Interviewer: The target is a DUF2508 family protein from Bacillaceae: MKVEEVNMKMSTEDKLHVLQELREDIGEAAFRRAVAAVETKHILELMYYKGKRIERTELCNRVNLTLWGFGCEPMSYSWFRAWL

The starting minibinder is: MDEEEFERLKRAFDRLDERAKRVLERLRERYEREPSEETRRRIQRLEMLRNFASAIFEQLEEALENNPEAYREAAEIFKELSERLRERVEEYEQ

Predicted starting complex, target first:
Amino acid sequence: MKVEEVNMKMSTEDKLHVLQELREDIGEAAFRRAVAAVETKHILELMYYKGKRIERTELCNRVNLTLWGFGCEPMSYSWFRAWL
Amino acid sequence: MDEEEFERLKRAFDRLDERAKRVLERLRERYEREPSEETRRRIQRLEMLRNFASAIFEQLEEALENNPEAYREAAEIFKELSERLRERVEEYEQ
């Protein structure tokens, strides 16, 4: 790992603090949506890197696990289809 | 939905993101010379805001032609995230 990449890495605690600040700043609904968007993009990039496809229901389930980890309400599958 | 508005948002975001990249470069160099929790937090805030804004912007692009309600909802969130990003960039440029 290059020195620049080491300097860019942050602890899990630091990430959580910054995310909590954003949550308070933009509100629960916007935060929930932004987390879902970021996590969706992350998962799709990983699948593309691996040369794999992921079913939309599995994608939704994984994103909702991340949302649950932040204490956010999960997104419905129909909501996910409207955005994906 | 207004393609001219989307193009204006895209150009503004691209310019803002270029400013953010330059600020990040300076903050990373500062962190290497003088590591501090404050500098680390600033880097992380900018990285997070850029990432979140970019992800929502991609949703705007996807919704532009096919889903005007989805576009409108994403645009509201995008504008909020972009404003937060601009505030941090302006604060940290000084």

Designer: All structures and binding effects here are computed predictions, not measurements.

Interviewer: What does R40K+I77D do to the binder?

Designer: It is predicted to be beneficial and becomes the template for further mutations. On binder helix 3, D77 keeps isoleucine's contacts with target A30 and R33 and adds a salt bridge to that arginine. Binder K40 preserves the bridge to target D14. The new charge pair plausibly helps, though neither mutation is tested alone.

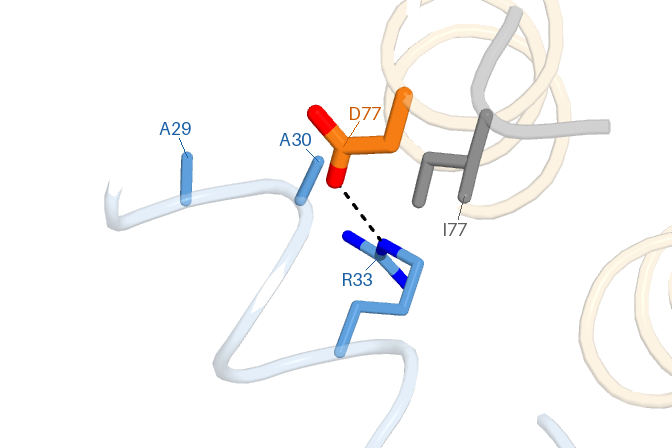
I77D beside target A29, A30 and R33, with the old side chain gray, the new one orange and target residues blue. The close-ups each come from a single predicted structure, whose polar contacts are dashed; the text follows the consensus of the predictions, so the two can differ.

Interviewer: How about R30E+R45H?

Designer: That is a predicted loss. On binder helix 2, H45 trades arginine's salt bridge with target E21 for packing against E21, L22 and D25 and a hydrogen bond to D25. A mostly uncharged histidine may suit this acidic patch less. Binder position 30 makes no lasting contact either way.

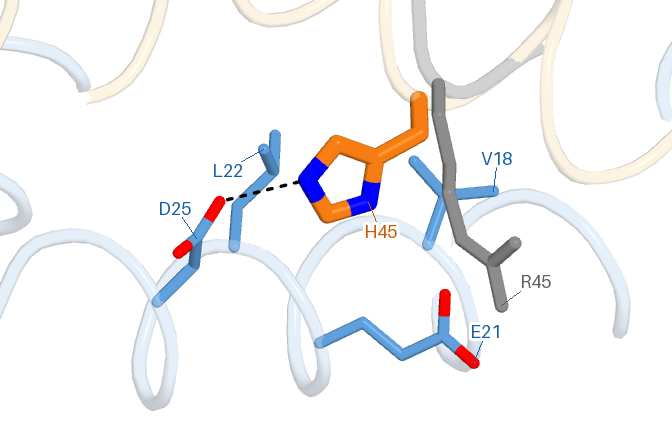
R45H near target V18, E21, L22 and D25.

Interviewer: And R28K+R45H?

Designer: This candidate is less likely to bind, by the model. Binder position 28 stays off the target, while H45 again gives up the bridge to target E21. Suspicion falls on the shared histidine.

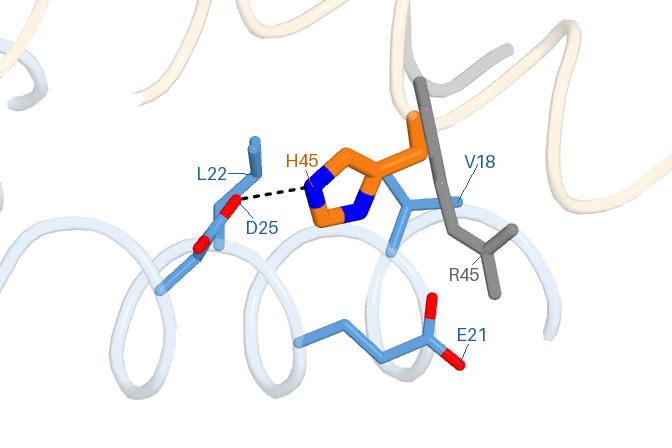
R45H with target V18, E21, L22 and D25.

Interviewer: What happens with R28K+E73K?

Designer: It is predicted to be deleterious. Binder K28 now grazes target N7, and position 73 only brushes target R33 before and after. Lysine near arginine could be unfavorable, but such faint contacts explain little.

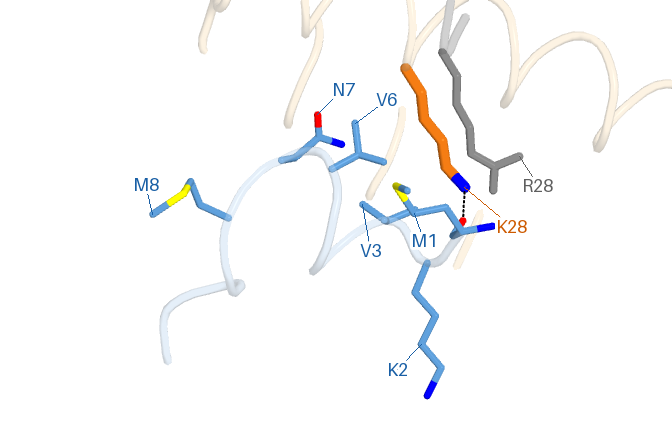
R28K near the target's N-terminal residues, including V3, N7 and M8.

Interviewer: What about R45H+M48V?

Designer: A large predicted loss follows. Binder H45 reduces the salt bridge with target E21 to a hydrogen bond. On the same helix, the shorter V48 keeps target V18 and L22 but no longer reaches L19. Their effects cannot be separated here.

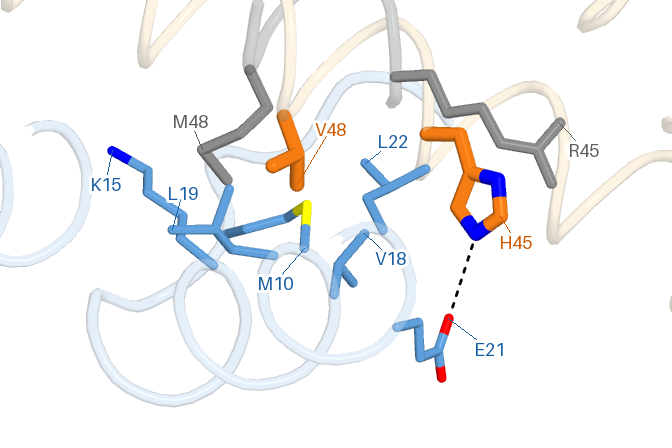
R45H+M48V facing target V18, L19, E21 and L22.

Interviewer: How does Q59E+E73I fare?

Designer: It is predicted to be strongly deleterious. In the template, binder Q59 lies against target W79 and W83, and binder E73 skims target R33. The candidate cannot be placed reliably, so no new contacts are available to explain the result.

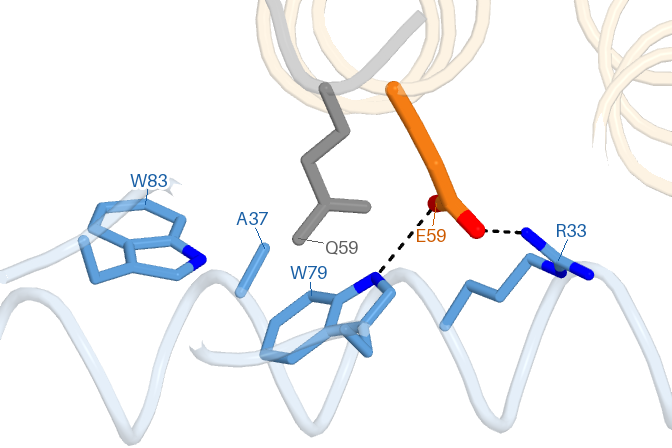
Q59E with target R33, A37, W79 and W83.

Interviewer: And M48V+I56V?

Designer: This is a large predicted gain, and both mutations enter the template. These helix 2 side chains shrink: V48 keeps target V18 while releasing L19 and L22, and V56 keeps target A34 while releasing R33. Binder S54 gains a hydrogen bond to target K41. Smaller groups may let the helix seat better, although M48V fares badly alongside R45H, so it cannot simply take the credit.

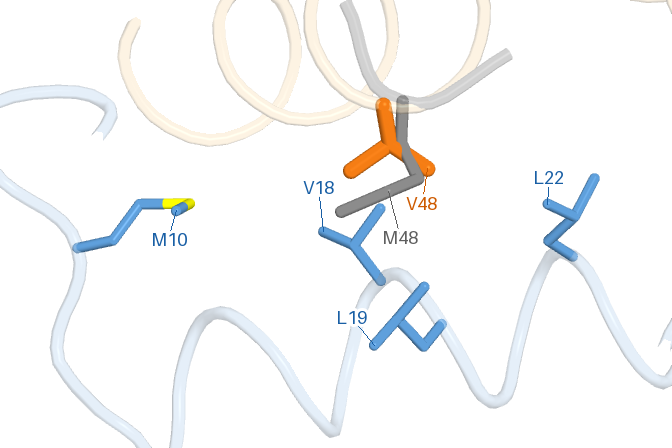
M48V among target M10, V18, L19 and L22.

Interviewer: What does V48I+V56Y give?

Designer: By the model, it is far less likely to bind. Binder I48 adds target M10, and Y56 spreads from target A34 to R33 and W83, but binder S54 loses its hydrogen bond. The extra bulk may disturb the helix's fit despite touching more.

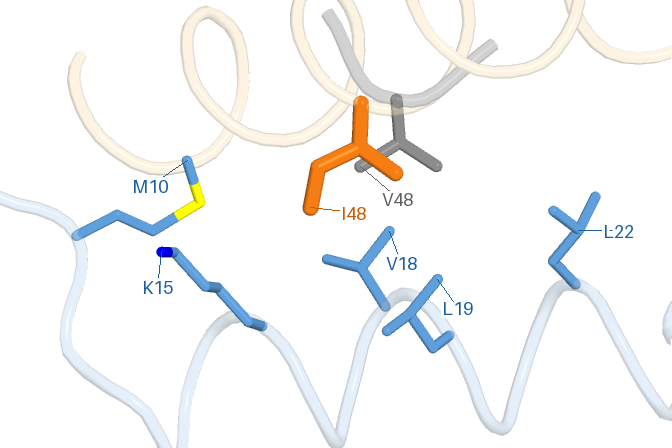
V48I beside target M10, K15, V18, L19 and L22.

Interviewer: How about R15D+Q59E?

Designer: It is predicted to be beneficial and becomes the template. On binder helix 2, E59 still lies against target W79 and W83, shifts its hydrogen bond from W83 to W79, and gains a salt bridge to R33. Binder position 15 has no stable contact either way. The bridge is a plausible cause, but Q59E's poor showing with E73I suggests its partner matters.

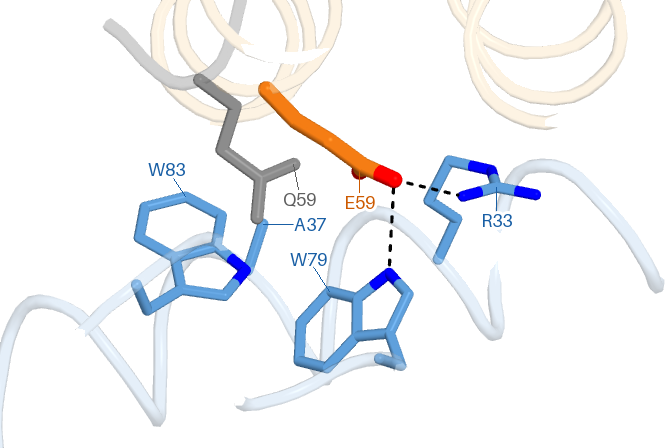
Q59E near target R33, A37, W79 and W83.

Interviewer: And R45H+E80A?

Designer: The pair brings a predicted loss. Binder R45 rests on target L22 in this template, whereas H45 only grazes that area, so histidine's cost may go beyond a missing salt bridge. On helix 3, A80 sheds faint contacts with target D25 and I26.

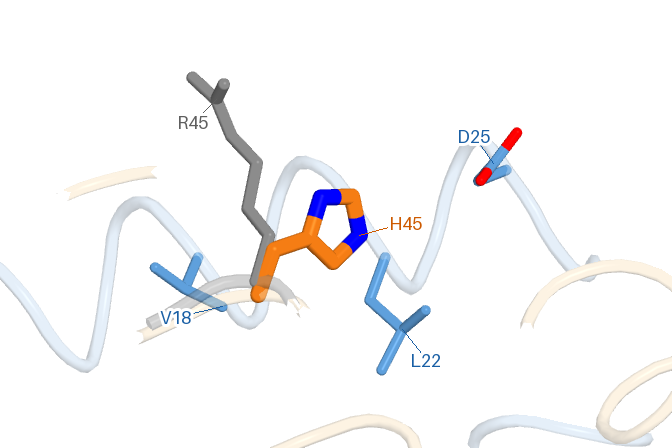
R45H beside target V18, L22 and D25.

Interviewer: What comes of D2N+R41K?

Designer: It is predicted to be strongly deleterious. Neither position holds a contact with the target before or after. Binder Y31 and I43 both lose target M8, but the contacts do not show why.

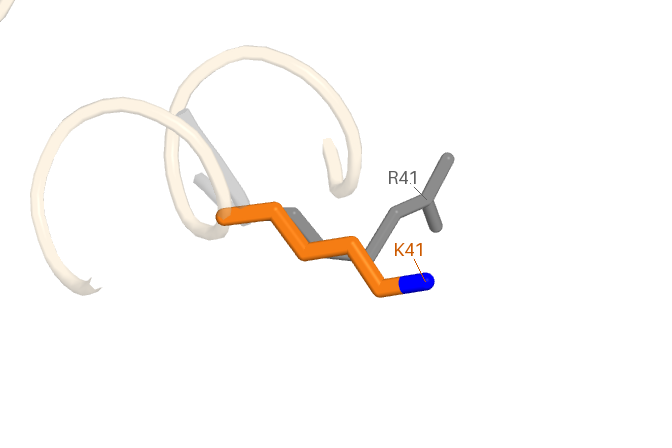
R41K, with no target residue close enough to draw.

Interviewer: What about E62A+L81F?

Designer: That candidate is much less likely to bind, by the model, and has no dependable bound structure. In the template, binder E62 touches target A82, and L81 on helix 3 nestles against target I26 and A34. Phenylalanine may fit poorly there, though the alanine could also contribute.

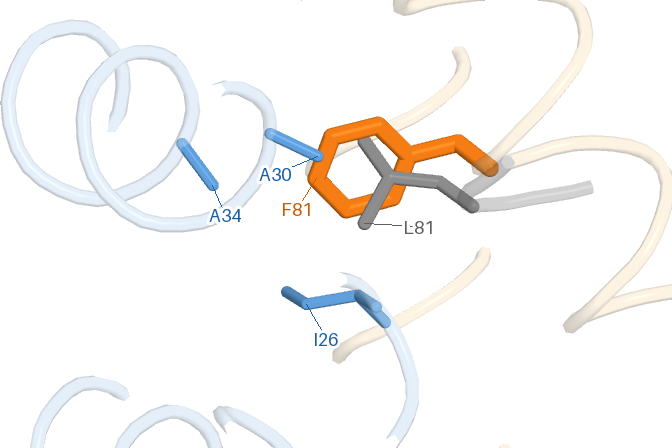
L81F with target I26, A30 and A34.

Interviewer: And L49E+E58R?

Designer: The predicted loss is large. On binder helix 2, E58 forms a salt bridge with target K41, while R58 loses contact, as expected of like charges. Binder E49 still meets target L22, but sets a charge against a hydrophobic side chain. Either could hurt.

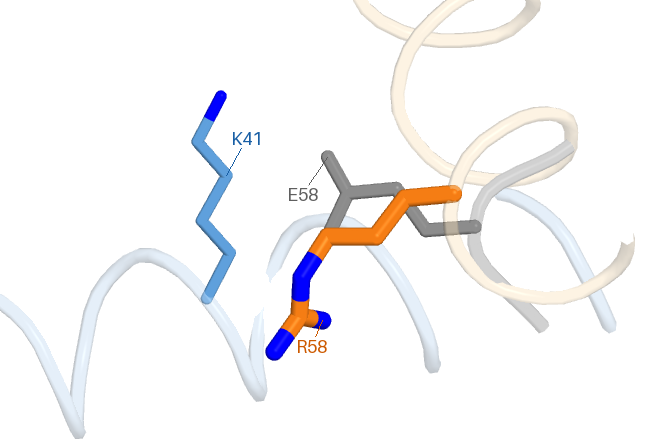
E58R and target K41.

Interviewer: How does E62H+E73D compare?

Designer: It is predicted to be neutral, so the template stays. Binder H62 keeps target A82 and adds W83, and binder loop residues N66 and N67 also reach A82. Binder D73, like the glutamate, just brushes target R33. The added contacts bring no evident advantage.

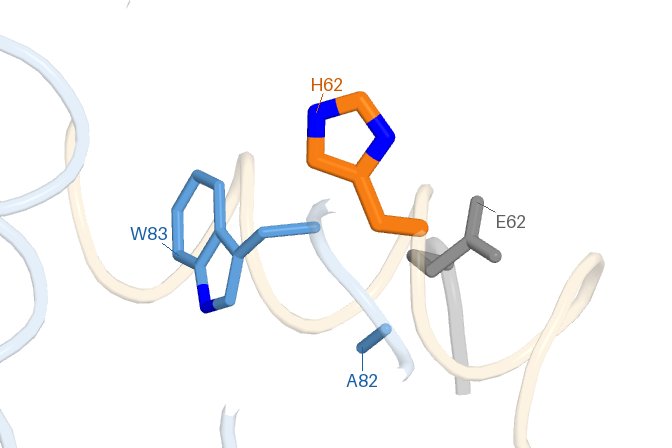
E62H beside target A82 and W83.

Interviewer: What does Y31L+L81V do?

Designer: It is predicted to be strongly deleterious, and its placement is uncertain. The template has Y31 on helix 1 against target M8, and binder L81 against target I26 and A34. Shrinking both may weaken that packing. Given the phenylalanine result, position 81 may need leucine's particular shape.

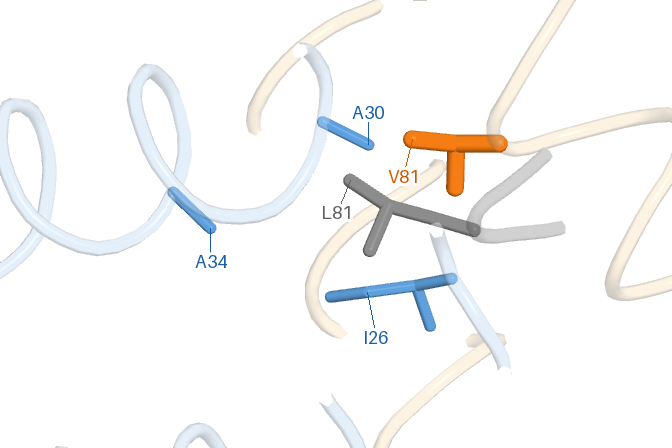
L81V with target I26, A30 and A34.

Interviewer: And E58I+R84G?

Designer: It gives a large predicted loss. Binder I58 cannot form the salt bridge to target K41. On helix 3, G84 loses arginine's packing and its hydrogen bond to the backbone of target D25, merely grazing I26. Glycine may also destabilize the helix.

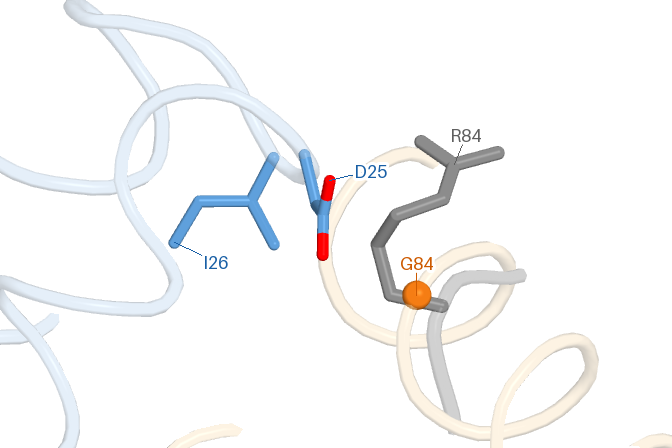
R84G near target D25 and I26.

Interviewer: Which design is best overall?

Designer: The one carrying R15D+R40K+M48V+I56V+Q59E+I77D. By the model, it is far more likely to bind than the start, and its interface is confidently predicted: MDEEEFERLKRAFDDLDERAKRVLERLRERYEREPSEETKRRIQRLEVLRNFASAVFEELEEALENNPEAYREAAEDFKELSERLRERVEEYEQ

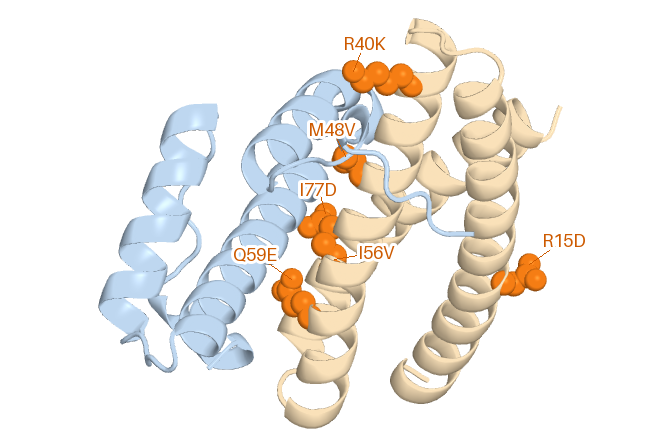
The final complex, with the target pale blue, the binder pale orange and side chains that differ from the start as orange spheres.

Interviewer: What does this target want from a binder?

Designer: The predictions favor a hydrophobic face on binder helix 2, with compact valines at 48 and 56 around L49, F52 and A55, covering target V18, L19, L22, A34 and V38. Binder L81 extends that face to target I26, and binder Y31 covers target M8.

Around it, they favor complementary charges: binder E59 and D77 for target R33, binder E58 for target K41, and binder R84 and R88 near target D25. Arginine is also preferred to histidine at binder position 45.

They disfavor extra bulk at binder positions 48 and 56, a charge at 49, losing the acid at 58, resizing L81, and glycine at 84. Because every candidate pairs two mutations, each single-position preference remains an inference.